Substitutions in a minibinder for a Mesorhizobium protein

The target is an L-amino acid ligase C-terminal domain-containing protein from unclassified Mesorhizobium.

Target sequence: MRRSHSQTAVARFLVPDREGTLDWIGGDNRAAAVSGVAEVKLYLEPKTPIVRNGDTGDLIGYVIAASPTRARADAILQRAVGLIDWSITPFST

Starting binder sequence: MKFEFYSLEINGRFFAVLVRRKGGKVKYLVIFPDGEVSFYDENDPVTAEEAREAMDEAAEALEKKQ

Predicted complex (target, then binder):
């Protein structure tokens, strides 16, 4: 059985902070360029309504980072996630 | 389909736990309210490919919400 033990992966979902219209997403290309980021995937496009917010509701996407150590992978992940931003205009209530 | 889905509510916030059993091994995903995902594999670190598969499966499971 062949396995690589030189890398371990960590991940984070990009979770919206409110309901509303997703106006824009940015920084995903910069995040994908960070050394050690294995993938940045976006599920939603701009102008998409977010009707379930928070915890396990609608997801914007995810980031995966990999490194020889968990601590470095976590740091890479935090850096990459920090480059991603978005804007949500709340629904009228 | 590949993960069994469980939902936990703590202080009004939901955590998702997805459990996969394969060949006598158990793999967990724990999804925290802020989106952090913890992987557990008894024998090996999770690879980037395994993480991608798990994230896509988790997102599908969460979209269904039981």

All structures and binding effects described here are computed predictions rather than measurements.

Step 1. What happens when the binder's helix takes two aromatic substitutions, Asp56Tyr and Ala59Phe? Prediction: The pair scores below the parent, the best design so far, and is dropped. Tyr56 loses the aspartate's salt bridge to target Lys41 and hydrogen bonds to target Tyr43 and Tyr62. Phe59 keeps contact with target Tyr43 but not Phe13. Large rings may fit poorly here, though neither can be blamed alone.

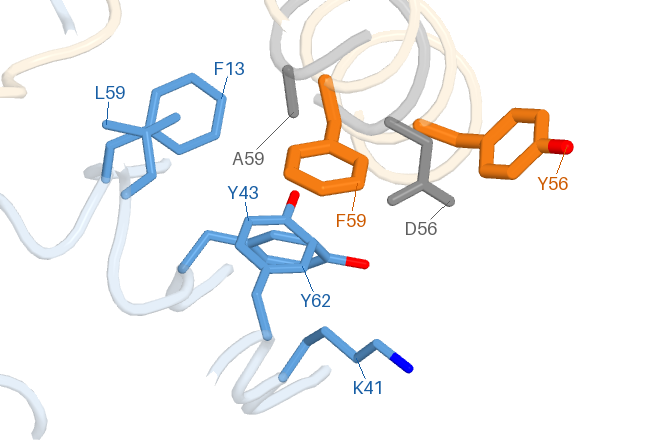
Asp56Tyr and Ala59Phe, with old side chains in gray, new ones in orange, and target Phe13, Lys41, Tyr43, Leu59 and Tyr62 in blue. Only one of the repeated predictions is pictured each time, with dashes for its possible hydrogen bonds; the description keeps to bonds found in a majority of the models.

Step 2. How do Ala16Ile in the binder's second strand and Gly35Ile in its fourth fare together? Prediction: They are computed to be unfavorable. The backbone hydrogen bond between Gly35 and target Phe13 disappears, as does Ala16's faint contact with target Thr56. A branched side chain at position 35 may keep the backbones apart, although Ile16 could also contribute.

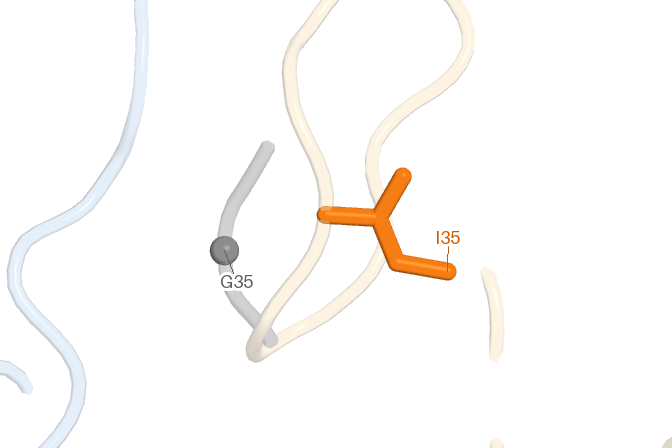
Gly35Ile, with the earlier binder superimposed on the new pose.

Step 3. What does Asp34Ser do in the loop before the fourth strand? Prediction: It scores about level with the parent, which is retained. Serine only grazes target Arg12 and Val15, whereas aspartate forms a salt bridge with that arginine. The charge pair apparently adds little.

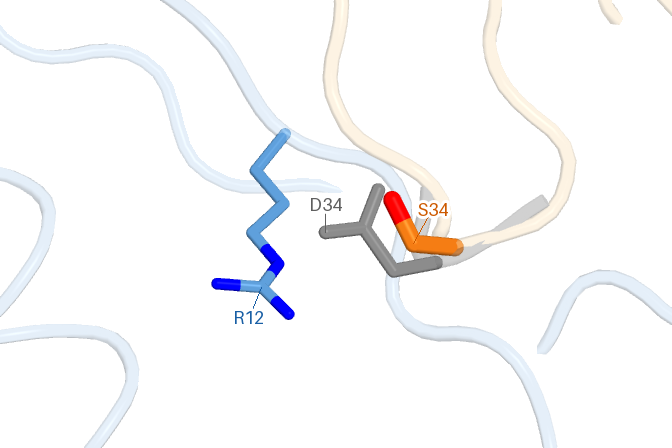
Asp34Ser beside target Arg12.

Step 4. What follows from Arg52Ile and Ala59Leu, both in the binder's helix? Prediction: The variant is predicted to bind worse. In the parent, binder Arg52 lies against target Glu39 in a salt bridge, and Ala59 rests on target Phe13 and Tyr43. Lost charge pairing or crowding could be responsible, but the variant cannot be placed reliably on the target.

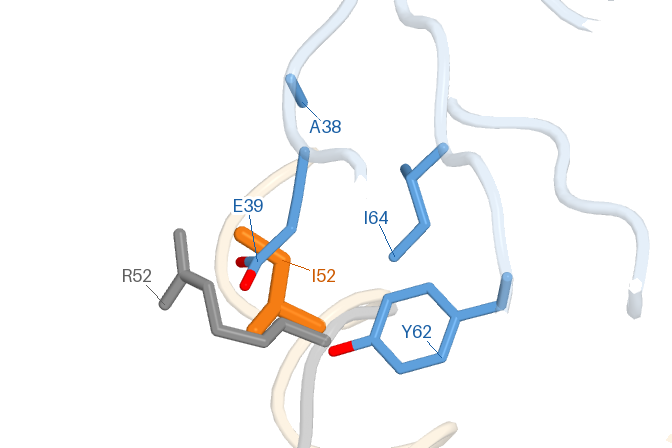
Arg52Ile with target Ala38, Glu39, Tyr62 and Ile64.

Step 5. How does the binder respond to Phe14Arg in its second strand and Asp41Pro in a loop? Prediction: It is predicted to bind far better, and becomes the parent. The contacts do not explain why. Phe14 skims target Asp55, while Arg14 sits near the like-charged target Arg52, and position 41 makes no lasting contact either way. Binder Val46 gains packing against target Ala9, but Asp34 loses its salt bridge and Val37 loses its backbone bond and packing with target Ala11. Proline might stiffen the loop, but its effect is not isolated.

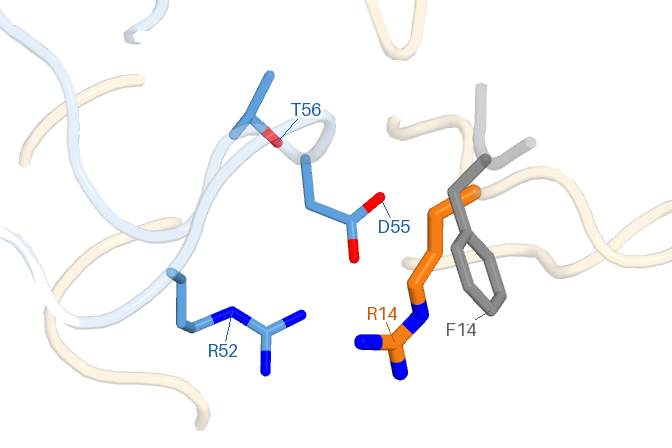
Phe14Arg with target Arg52, Asp55 and Thr56.

Step 6. What is the effect of Thr47Phe, just before the helix, combined with Met55Asp within it? Prediction: The pair scores far below the parent, with no trustworthy bound arrangement. Thr47 only brushes target Gln7 and Ala9, but Met55 nestles among target Ala11, Arg12, Phe13 and Tyr62. Burying a short, charged side chain in that largely nonpolar patch is a likely cost, though Phe47 may share the blame.

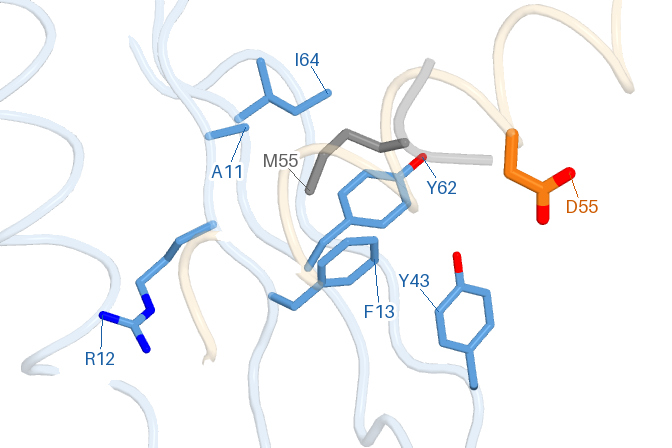
Met55Asp, overlaid on the parent's pose, with target Ala11, Arg12, Phe13, Tyr43, Tyr62 and Ile64.

Step 7. What if the helix takes Asp56Asn alone? Prediction: The substitution is computed to be roughly neutral and is not kept. The uncharged amide gives up the salt bridge to target Lys41, keeps its hydrogen bond and packing with target Tyr62, and adds a hydrogen bond to target Tyr43. Negative charge seems dispensable here.

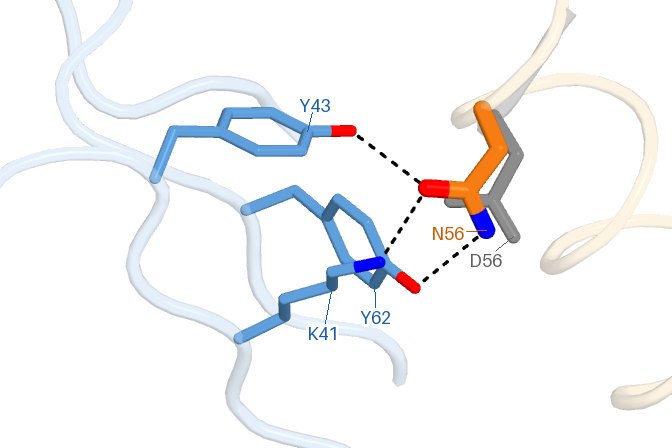
Asp56Asn with target Lys41, Tyr43 and Tyr62.

Step 8. How do Arg14Tyr in the second strand and Ala48Leu early in the helix compare with the parent? Prediction: Together they are computed to be unfavorable. Tyr14 gains packing and a backbone hydrogen bond with target Asp55, and Leu48 settles against target Ala38 and Ile64, which alanine scarcely reaches. However, binder Val37 loses packing with target Arg12, Pro45 leaves target Thr8, and Val46 loses its backbone bond to target Ala9. These losses may outweigh the gains, even with Asp34's salt bridge and Val37's contacts with target Ala11 restored.

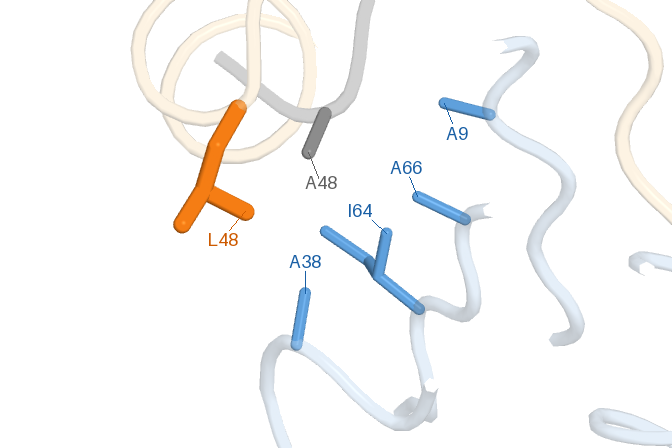
Ala48Leu with target Ala9, Ala38, Ile64 and Ala66.

Step 9. What comes of Asp56Gly in the helix? Prediction: Computed binding is essentially unchanged, and the parent stays. Glycine gives up the contacts with target Lys41 and Tyr62 and merely skims target Tyr43. This suggests that step 1 suffers more from added bulk than from losing the aspartate.

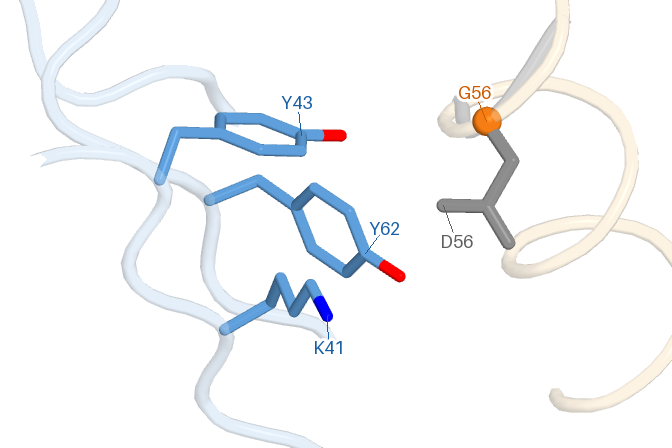
Asp56Gly with target Lys41, Tyr43 and Tyr62.

Step 10. How does Lys65His, at the helix's far end, fare? Prediction: It scores above the parent and is carried forward. Neither side chain holds a steady contact with the target. Binder Arg14 gains a backbone hydrogen bond to target Asp55, so the benefit may be indirect, but no local contact explains it.

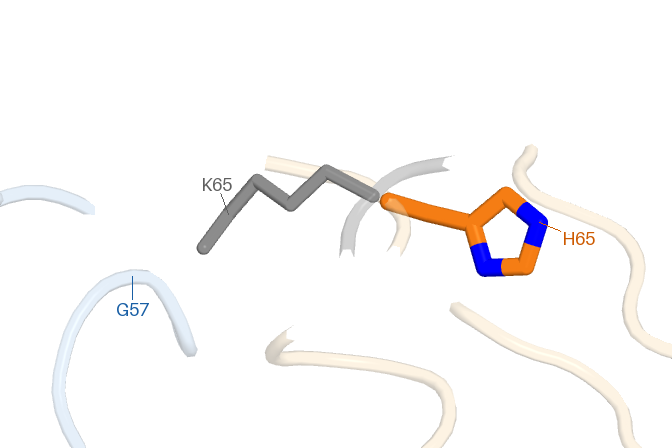
Lys65His with target Gly57.

Step 11. What does Ala48Val do early in the helix? Prediction: The variant is predicted to bind about as well as the parent and is set aside. Valine makes firmer contact with target Ala38, while binder Asp56 loses packing against target Tyr62. Extra nonpolar bulk here brings no evident benefit.

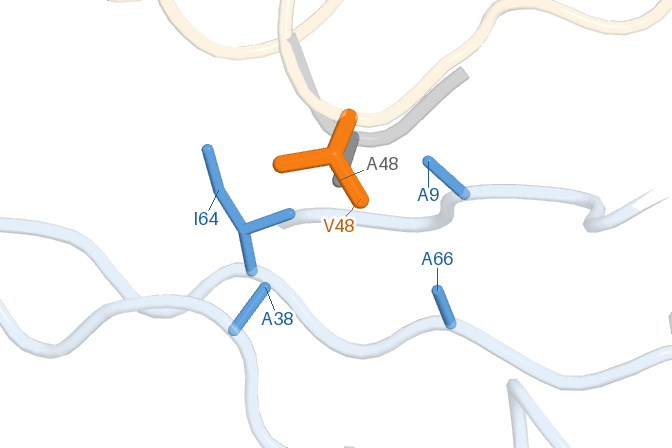
Ala48Val with target Ala9, Ala38, Ile64 and Ala66.

Step 12. How does the loop substitution Asp34Ser behave in the current parent? Prediction: It again scores about the same, and aspartate stays. Both residues make a backbone hydrogen bond to target Arg12, which plausibly explains why the side chain matters little.

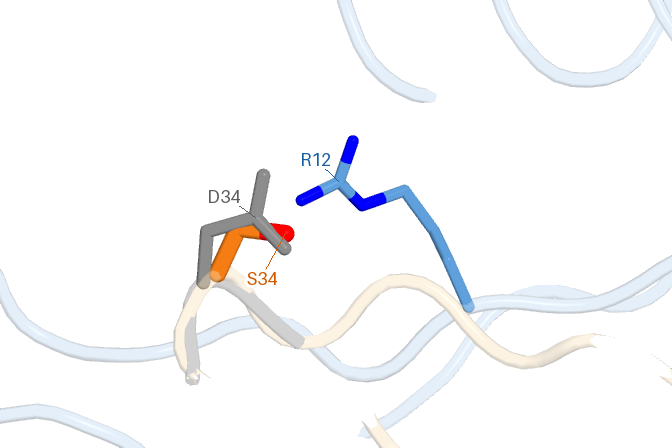
Asp34Ser next to target Arg12.

Step 13. What happens with Ala58Lys in the helix? Prediction: It is computed to be strongly unfavorable. Lysine still touches target Phe13 and adds packing and a hydrogen bond to the backbone of target Thr56. Although other contacts also appear, binder Ala59 leaves target Phe13 and Arg14 loses its bond to target Asp55. A long, charged side chain may disturb the close fit that alanine allows.

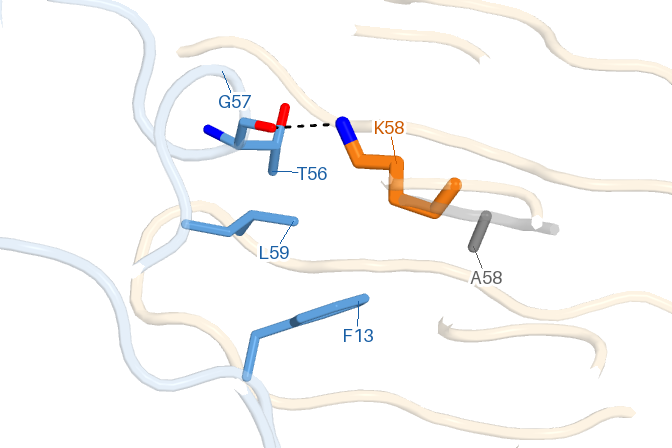
Ala58Lys with target Phe13, Thr56, Gly57 and Leu59.

Step 14. What is the effect of Phe39Ile in the fourth strand? Prediction: The variant is predicted to bind far worse. Phenylalanine rests against target Ala11, while isoleucine makes no lasting target contact, and a new hydrogen bond from binder Asp56 to target Tyr43 does not compensate. Both residues are hydrophobic, so the ring's reach and shape probably matter.

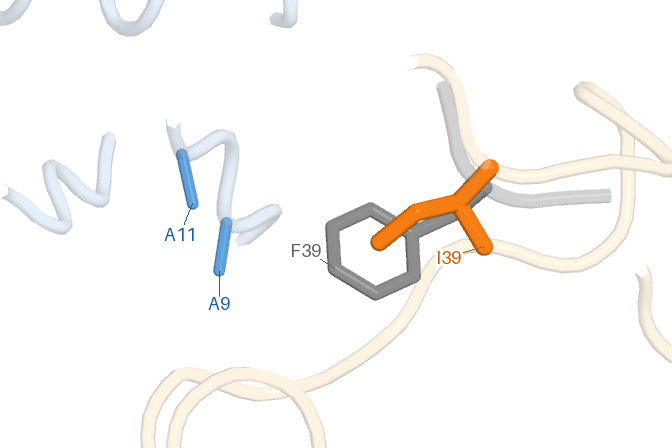
Phe39Ile with target Ala9 and Ala11.

Step 15. What do two charge reversals do, Lys22Glu in the second strand and Glu63Lys in the helix? Prediction: The combination scores below the parent. Position 22 has no stable target contact in either form, and position 63 loses its slight contact with target Arg52, which may repel lysine. Binder Arg14 and Pro33 also lose their contacts with target Asp55. Either substitution could be responsible.

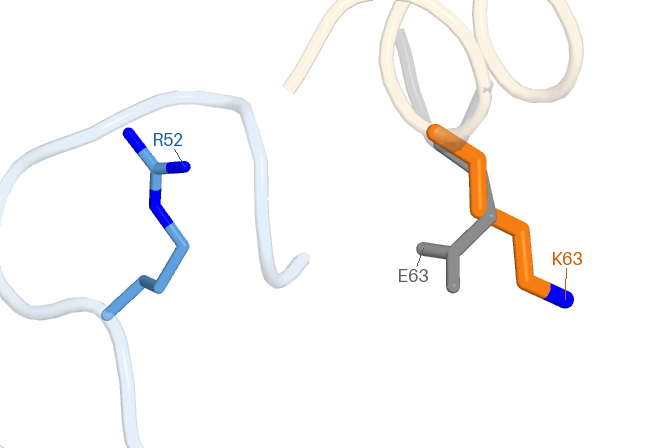
Glu63Lys with target Arg52.

Step 16. What results from Arg14Pro in the second strand and Gly23Asn in the following loop? Prediction: The variant scores far below the parent. Pro14 still lies against target Asp55, but the backbone hydrogen bond is gone. Proline lacks an amide hydrogen and suits strands poorly, which may explain the drop. Position 23 engages the target in neither form, though losing glycine could strain the loop.

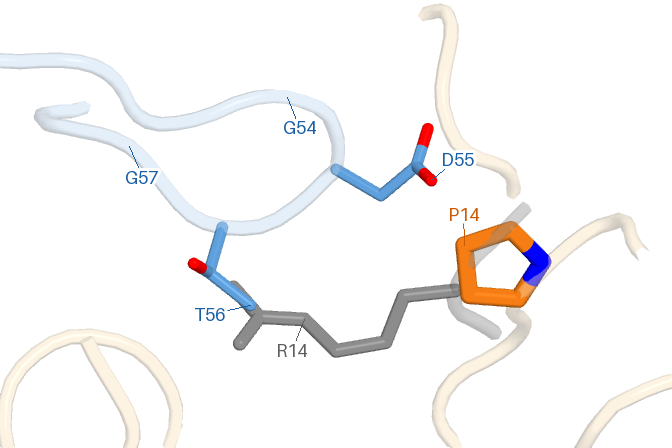
Arg14Pro with target Gly54, Asp55, Thr56 and Gly57.

The best design overall carries Phe14Arg, Asp41Pro and Lys65His, and is predicted to bind far better than the starting binder.

Final sequence: MKFEFYSLEINGRRFAVLVRRKGGKVKYLVIFPDGEVSFYPENDPVTAEEAREAMDEAAEALEKHQ

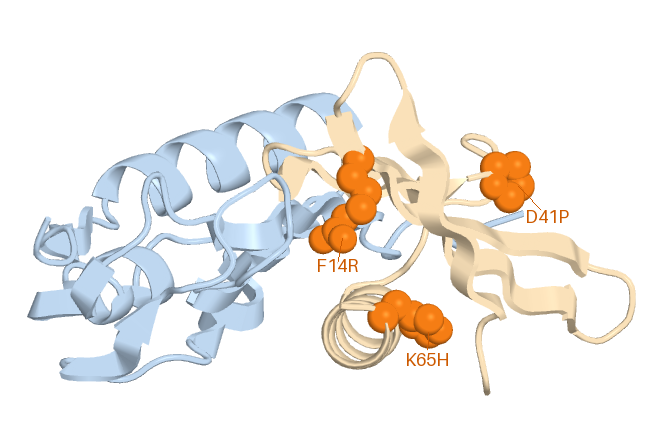
The final complex, with the target in pale blue, the binder in pale orange, and side chains that differ from the start as orange spheres.

The predictions favor a binder that covers the nonpolar patch around target Ala11 and Phe13. The clearest preferences are an aromatic ring at binder position 39 and a small residue at 58. Paired substitutions more tentatively support methionine at 55, alanine at 59, glycine at 35, and arginine at 52 facing target Glu39. Backbone hydrogen bonds from binder Gly35 and Val46 to target Phe13 and Ala9, respectively, frame this patch.

At target Asp55, the favored design offers a salt bridge from binder Arg13, a backbone bond from Arg14 and packing from Pro33. Binder Pro41 and His65 belong to the favored design despite lacking steady target contacts. Positions 34, 48 and 56 tolerate modest substitutions without gain. The predictions argue against putting charge at 55 or 58, adding bulk at 35 or 59, or placing proline at 14, and against assuming that extra contacts make a better design.